User: How does this minibinder sit on its target, a VOC family protein from Bacteroidota?

Target: MAQINAYINFNGQCREAMNFYQHCLGGELNLQKISESPMAAQLPSQKAGQILHGSLVSDSIVIMASDISAFNFVKGNNVNLCLQCDSNAEIDKYFLSLSRDGVVKTPLHQTFWGSTYGEFTDRYGISWILNYTKH

Starting design: SLVKDPSLSPRMRRRIDEAWRMSLKITLQRIQQGMIQEARERAARTGDVEGAEREIQEIRERIARIGREMLQ

Here is the predicted structure of the unmutated complex.
Amino acid sequence: MAQINAYINFNGQCREAMNFYQHCLGGELNLQKISESPMAAQLPSQKAGQILHGSLVSDSIVIMASDISAFNFVKGNNVNLCLQCDSNAEIDKYFLSLSRDGVVKTPLHQTFWGSTYGEFTDRYGISWILNYTKH
Amino acid sequence: SLVKDPSLSPRMRRRIDEAWRMSLKITLQRIQQGMIQEARERAARTGDVEGAEREIQEIRERIARIGREMLQ
């Protein structure tokens, strides 16, 4: 069965960002520095302390990430990570923590179809949509 | 070697391992593509097409070897 997972490129902020996401979302975080791998000899020495790759995993979340940027690193705005929350308490908590020091696009509010909904770009430039629909 | 919380269920341990291995494979593939692109750009500047083809083959072999080592 096919599955979608996030793979996020950072340009030196992978460790900081992934620790931040673990703090907000929970889960098991694993990171590997370039210097801790045989790839160290294949990459510029000034990048030795950067993250070769990593993952944050929980029952419902998989976020993969790296500081490796093949050519041009460009932050975009056309993709959003949509976090479907299970309660008002959960969406309030995640919105507050993930949006801190970011830019709120749409504050949390009740939609006409009964959902709690909000949008922001976080401090690392990742765009998020948070939604909670009562069932 | 992946350090895991021993209190995690076997299902969660497999899920973590799968994500870790996938993130590595994707990253190595992206590194390889970047190195190949650089070789092609050098060839475009120098005209050395045969040298670029050899370099690309060496890149593929080297990344594959590193990948096997890291994934074992």

Model: The binder has an N-terminal loop and two helices. The first helix lies across the target's strands, reaching from target Asp59 past Val57, His53 and Met64 to Tyr7. The loop rests by target Glu28 and Asn30, and the second helix meets a target helix carrying Pro38, Met39 and Gln42. All structures and outcomes here are computed, so experiments might tell a different story.

User: With that design as the template, what does I16L+W20G do?

Model: This mutant is expected to be a much weaker binder, and it has no reliable modelled placement. In the template's first helix, Ile16 touches target Glu28 and Val57, while Trp20 covers target Asn30, Leu31, Gln32 and His53. Glycine removes that broad ring and tends to destabilize helices, making it the likelier cause.

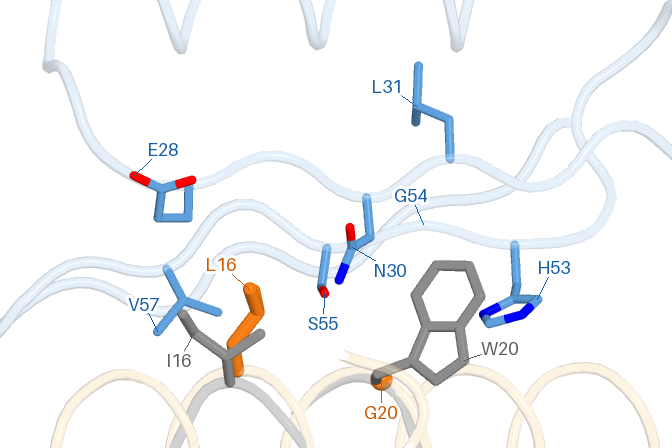
W20G and I16L near target Glu28, Asn30, His53 and Val57, with old side chains gray, new ones orange and target residues blue. Each close-up shows one of several predicted models, with close polar atoms joined by dashes; the text follows the consensus of the predictions, so the two can differ.

User: What about L24H+R62D?

Model: The pair is predicted to be very harmful, leaving the binder's position uncertain. Binder Leu24 lies against target His53, and Arg62, on the second helix, hydrogen-bonds to target Gln42. Histidine is more polar than leucine, and aspartate is much shorter than arginine and oppositely charged, so either could be responsible.

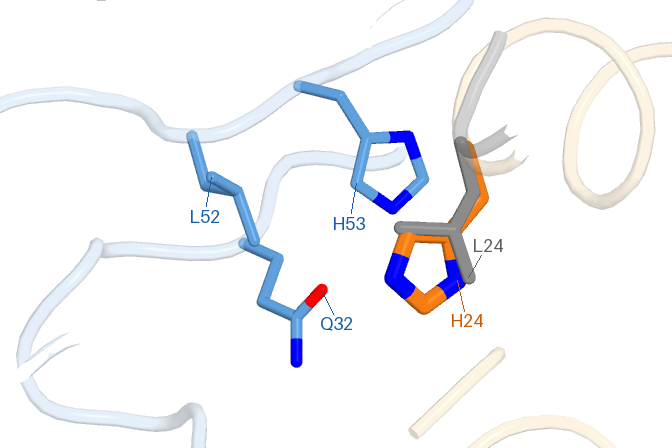
L24H beside target Gln32, Leu52 and His53.

User: And I16R+G34I?

Model: These are predicted to be harmless, with no real gain. Binder Arg16 still meets target Glu28 but leaves Val57, which binder Met12 now touches. Ile34, on the first helix, rests on target Ala70. Position 16 seems tolerant, which strengthens the suspicion about W20G. The template stays.

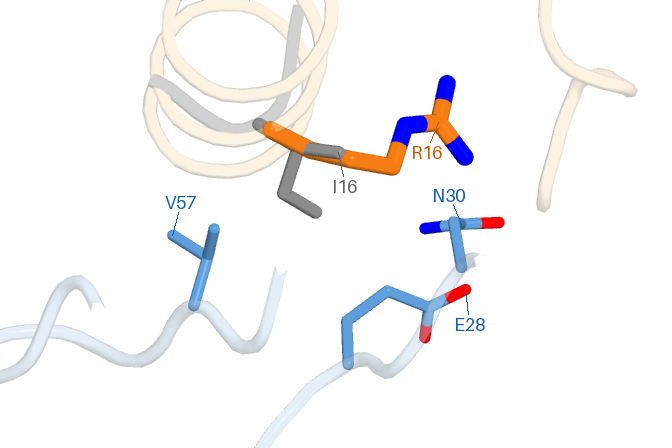
I16R with target Glu28, Asn30 and Val57.

User: How does L8I+S23E fare?

Model: A far weaker binder is expected, with no dependable docked arrangement. Leu8, in the binder's loop, leans on target Glu28. Binder Ser23 hydrogen-bonds to target His53 and sits against Met64. A larger, charged glutamate plausibly cannot fit this central spot, though the leucine swap may contribute.

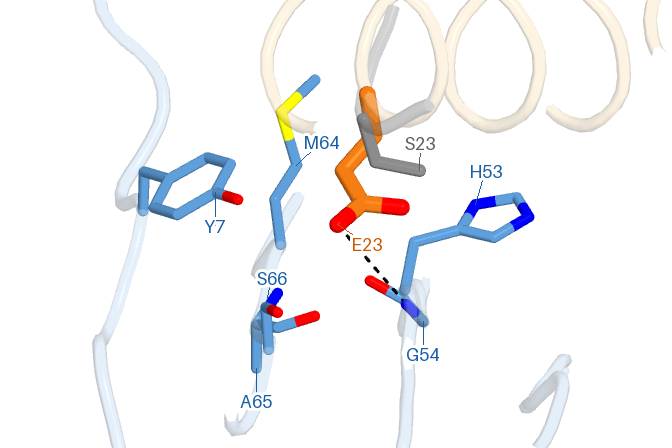
S23E among target Tyr7, His53, Met64 and Ser66.

User: What happens with M12L+R15E?

Model: The combination is predicted to be harmful. Early in the first helix, Met12 lies on target Ser58 and Asp59, and Arg15 hydrogen-bonds to their backbone while touching Val57. Both replacements only graze the target, and binder Arg11 loses its salt bridge to Asp59. Glutamate cannot donate arginine's hydrogen bonds and may be repelled by that aspartate.

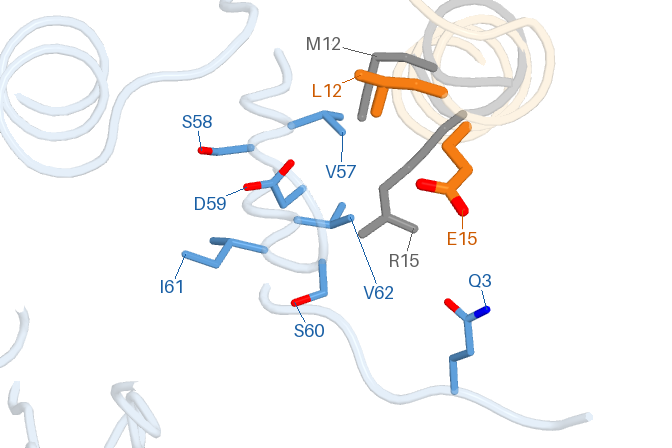
R15E and M12L near target Val57, Ser58 and Asp59.

User: What does A19V+M35W do?

Model: This mutant is expected to be a stronger binder and becomes the template. Binder Ala19 hardly reaches the target's strands, whereas valine settles against target Val57 and Val62, probably filling a hydrophobic gap. Further along the helix, Trp35 keeps methionine's contact with target Gln42 and adds Met39, although binder Leu28 and Ile63 pull away from Met39. This comparison cannot divide the credit.

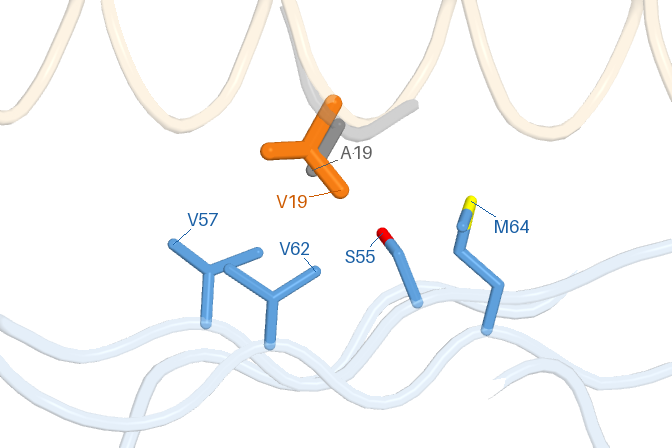
A19V facing target Ser55, Val57, Val62 and Met64.

User: What about M12Q+T27E?

Model: It is expected to be a weaker binder than the new template. Binder Gln12 loses methionine's packing against target Ser58 and Asp59. Glu27, midway along the first helix, keeps threonine's hydrogen bond to target Tyr7 and adds one to Ser66. Placing a charge beside target Leu52 may cost more than that bond returns, or the loss at position 12 may dominate.

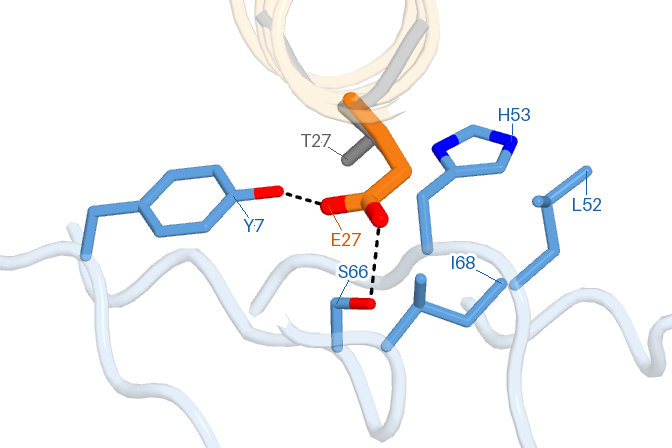
T27E with target Tyr7, Leu52, His53 and Ser66.

User: And W20S+T27I?

Model: These mutations are predicted to be harmful. Binder Ser20 only brushes target His53 and Ser55, giving up tryptophan's wide footprint, and binder Leu2 leaves target Asn30. Ile27 touches target Leu52, Ser66 and Ile68 but cannot hydrogen-bond to Tyr7. Both changes could matter.

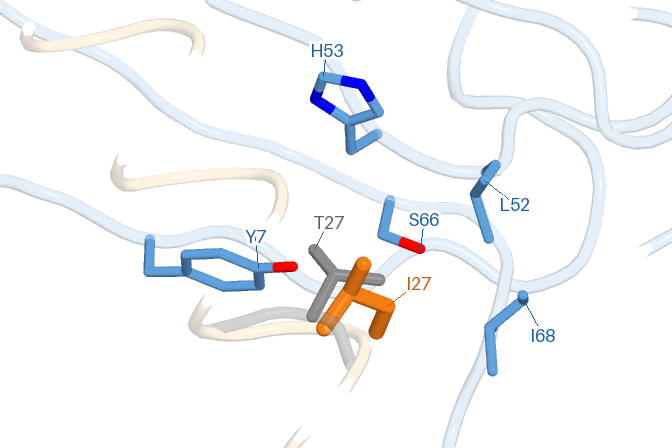
T27I near target Tyr7, Leu52, Ser66 and Ile68.

User: How does L2Q+T27F compare?

Model: The prediction is for a weaker binder. Gln2, in the binder's loop, loses leucine's packing and backbone hydrogen bond with target Asn30. Phe27 reaches target Met39, Leu52 and Ile68 but drops the bond to Tyr7, and binder Arg30 no longer lies against that ring. Threonine may suit position 27 by being both small and polar, though every replacement so far comes with a second mutation.

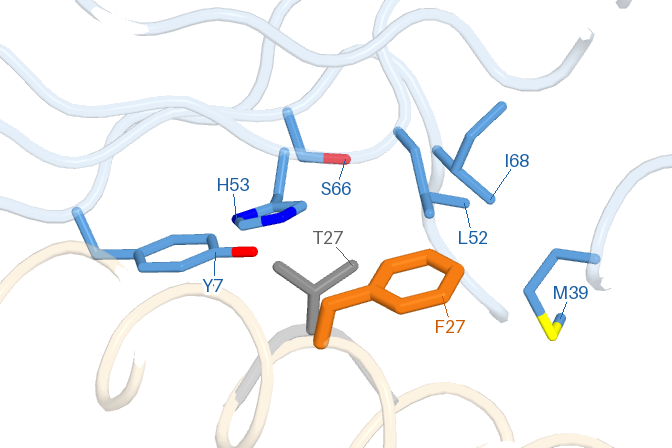
T27F among target Tyr7, Met39, Leu52 and Ile68.

User: What is the effect of R15K+R30M?

Model: The pair is predicted to be helpful and is carried forward. Binder Lys15 keeps the positive charge and hydrogen-bonds to the backbone of target Ser58 and Asp59, where this template's arginine bonds only to Ser58. Binder Met30 trades a hydrogen bond with target Asn9 for packing against it, while still touching Tyr7. A flexible nonpolar chain may suit that aromatic neighbor, but neither mutation is seen alone.

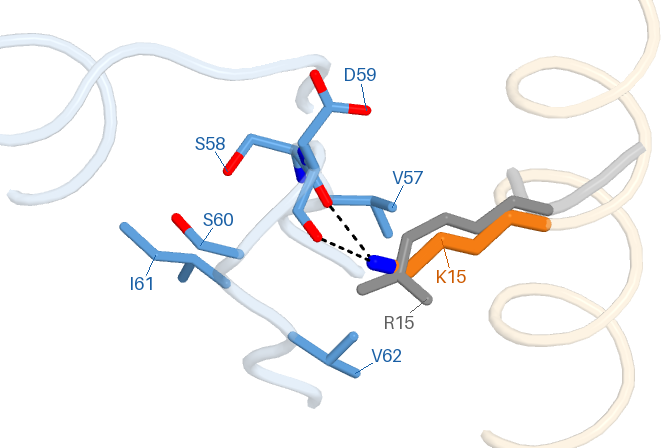
R15K beside target Val57, Ser58 and Asp59.

User: What about L2M+L8P?

Model: Predicted binding is essentially unchanged, so the template stands. In the binder's loop, Met2 drifts from target Asn30 and Pro8 scarcely meets target Glu28, while binder Arg13 gains a salt bridge to Glu28. The loop leucines look replaceable, which points toward S23E as the trouble in L8I+S23E.

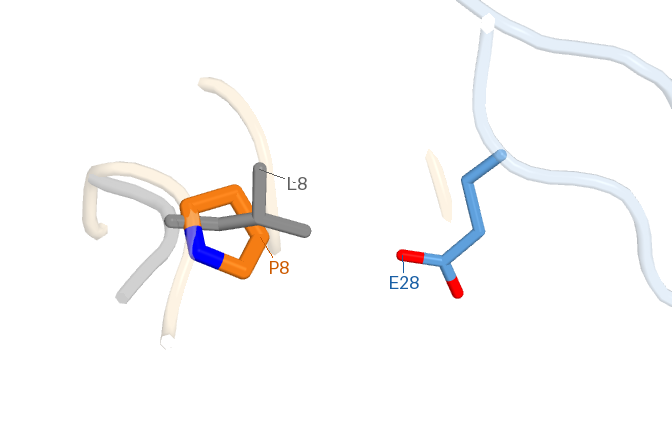
L8P next to target Glu28.

User: And D5N+M12L?

Model: This mutant is expected to be neither a stronger nor a weaker binder, and it is not kept. Asn5 replaces the loop aspartate's like-charge approach to target Glu28 with a hydrogen bond. Binder Leu12 retains target Ser58 but loses Asp59. Unless these effects cancel, leucine is acceptable here, implicating R15E in M12L+R15E.

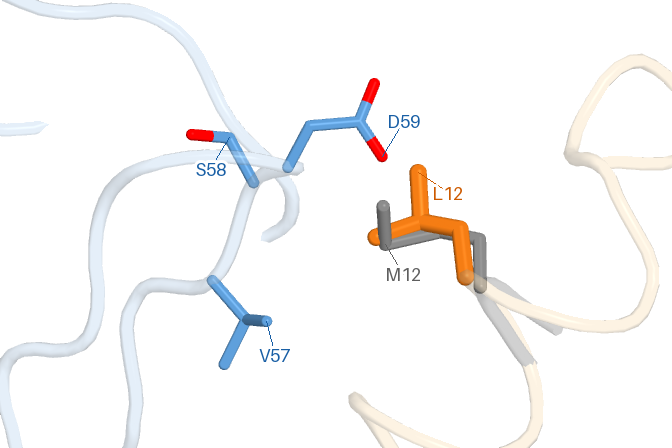
M12L near target Val57, Ser58 and Asp59.

User: What does M22V+L24T do?

Model: It is predicted to be harmful. Binder Val22 still touches target Met64. Thr24 hydrogen-bonds to target His53 but lacks leucine's packing against it. Together with L24H, this hints that position 24 prefers a nonpolar side chain, although adding two beta-branched residues could also strain the helix.

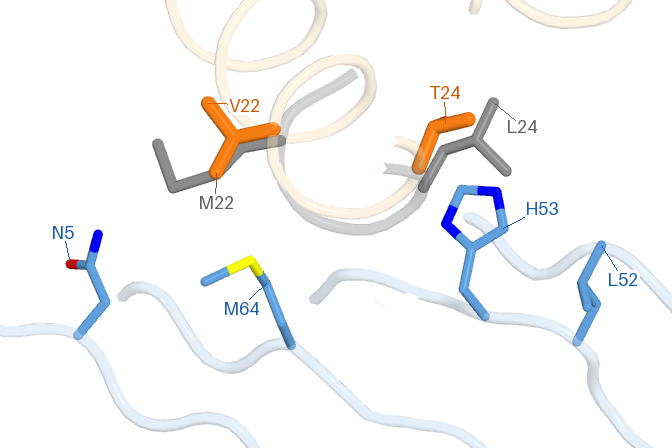
L24T and M22V with target Leu52, His53 and Met64.

User: How about M22Q+W35M?

Model: These are predicted to be harmless, without improving the template. Binder Gln22 largely lets go of target Met64. Met35 keeps target Gln42 but loses Met39, which binder Ile63 picks up. Since tryptophan can be reverted here at no apparent cost, Val19 probably supplies more of the gain from A19V+M35W.

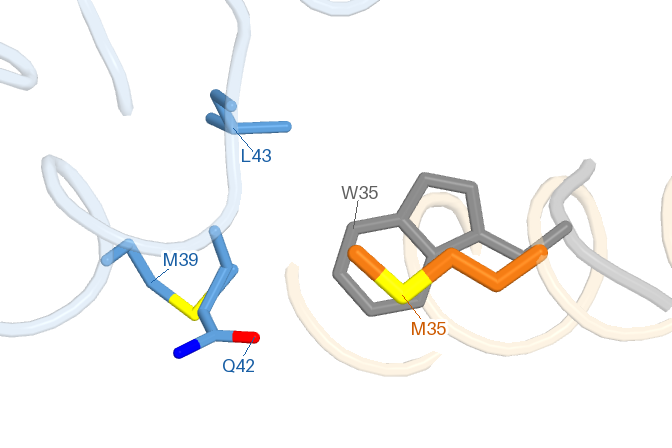
W35M beside target Met39, Gln42 and Leu43.

User: What happens with Q29K+V49T?

Model: A stronger binder is expected, and this becomes the template. Neither position 29, on the first helix, nor 49, on the second, has a lasting target contact before or after. Elsewhere, binder Leu2, Lys4 and Asp5 gain hydrogen bonds along target Glu28 to Asn30, while binder Thr27 and Met30 lose some contacts. The effect seems indirect, and the contacts do not reveal its cause.

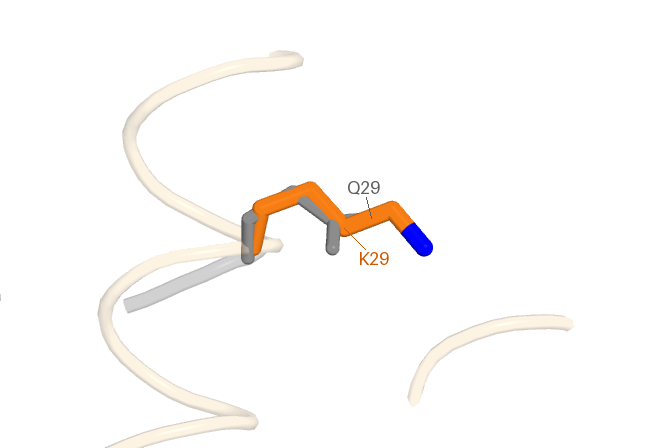
Q29K, with no target residue close enough to be drawn.

User: And K4A+M30Q?

Model: The pair is predicted to be neutral, so the template is retained. Binder Ala4 loses lysine's hydrogen bonds along target Glu28 to Asn30, and its loop neighbors lose backbone bonds too. Binder Gln30 keeps target Tyr7 but leaves Ser69. Those loop bonds therefore seem dispensable, and position 30 apparently need not be nonpolar.

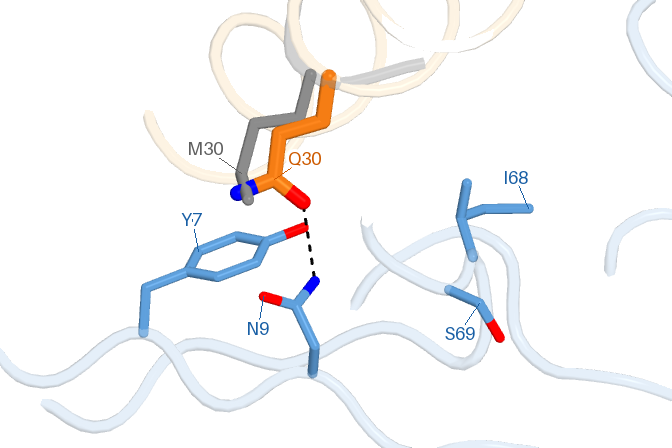
M30Q with target Tyr7, Asn9, Ile68 and Ser69.

User: What about L28Q+I63E?

Model: This mutant is expected to be a much weaker binder. Leu28 and Ile63, on opposite binder helices, only skim target Met39, and their replacements make no steady target contact. Some loop hydrogen bonds vanish, but similar losses are tolerated in K4A+M30Q. The contacts explain little, so perhaps the polar side chains disrupt packing between the binder's own helices.

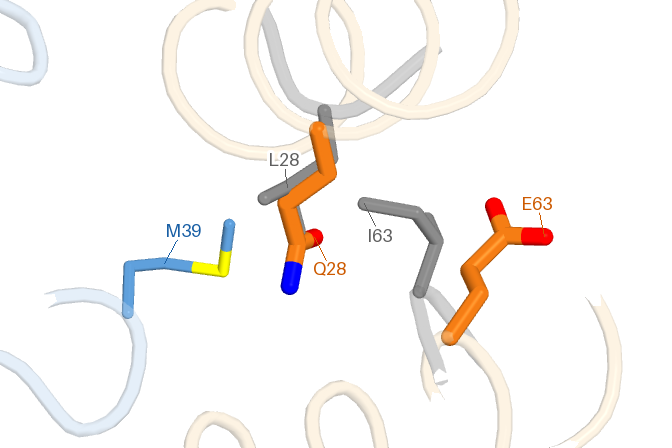
L28Q and I63E near target Met39.

User: Which design comes out best overall?

Model: The template carrying R15K+A19V+Q29K+R30M+M35W+V49T is expected to be a far stronger binder than the start, and its interface is modelled with confidence.

Final design: SLVKDPSLSPRMRRKIDEVWRMSLKITLKMIQQGWIQEARERAARTGDTEGAEREIQEIRERIARIGREMLQ

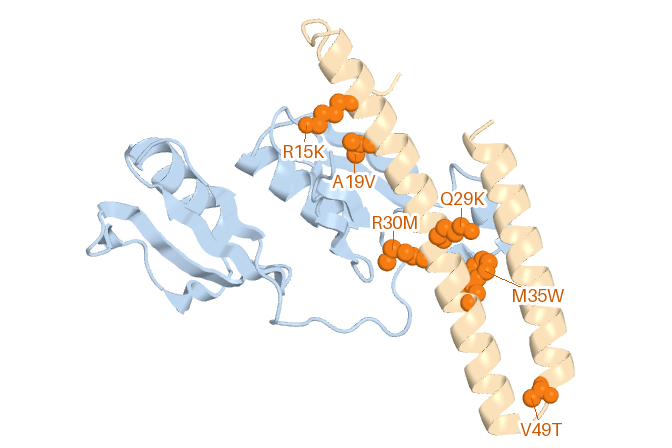
The whole final complex, with the target pale blue, the binder pale orange and side chains that differ from the start as orange spheres.

User: So what does this target want from a binder?

Model: With the caution that the mutations all come in pairs, the predictions favor a helix fitted closely across the target's strands. At binder position 15, they favor a positive hydrogen-bond donor for the backbone of target Ser58 and Asp59, with Arg11 pairing with Asp59. Position 19 suits a small hydrophobe against target Val57 and Val62, and position 20 a large aromatic over target Asn30 to Gln32 and His53.

Around target His53 and Tyr7, they favor small hydroxyl side chains at binder positions 23 and 27, leucine at 24, and an uncharged chain at 30. Binder Arg62, facing target Gln42, is worth keeping, as are Leu28 and Ile63. Lys29 and Thr49 are favored together for unclear reasons, while the loop and positions 16 and 35 allow more freedom.

The changes to avoid are shrinking Trp20, enlarging Ser23 or Thr27, putting acids at binder positions 15, 23, 27 or 62, and making 24, or 28 and 63 together, polar.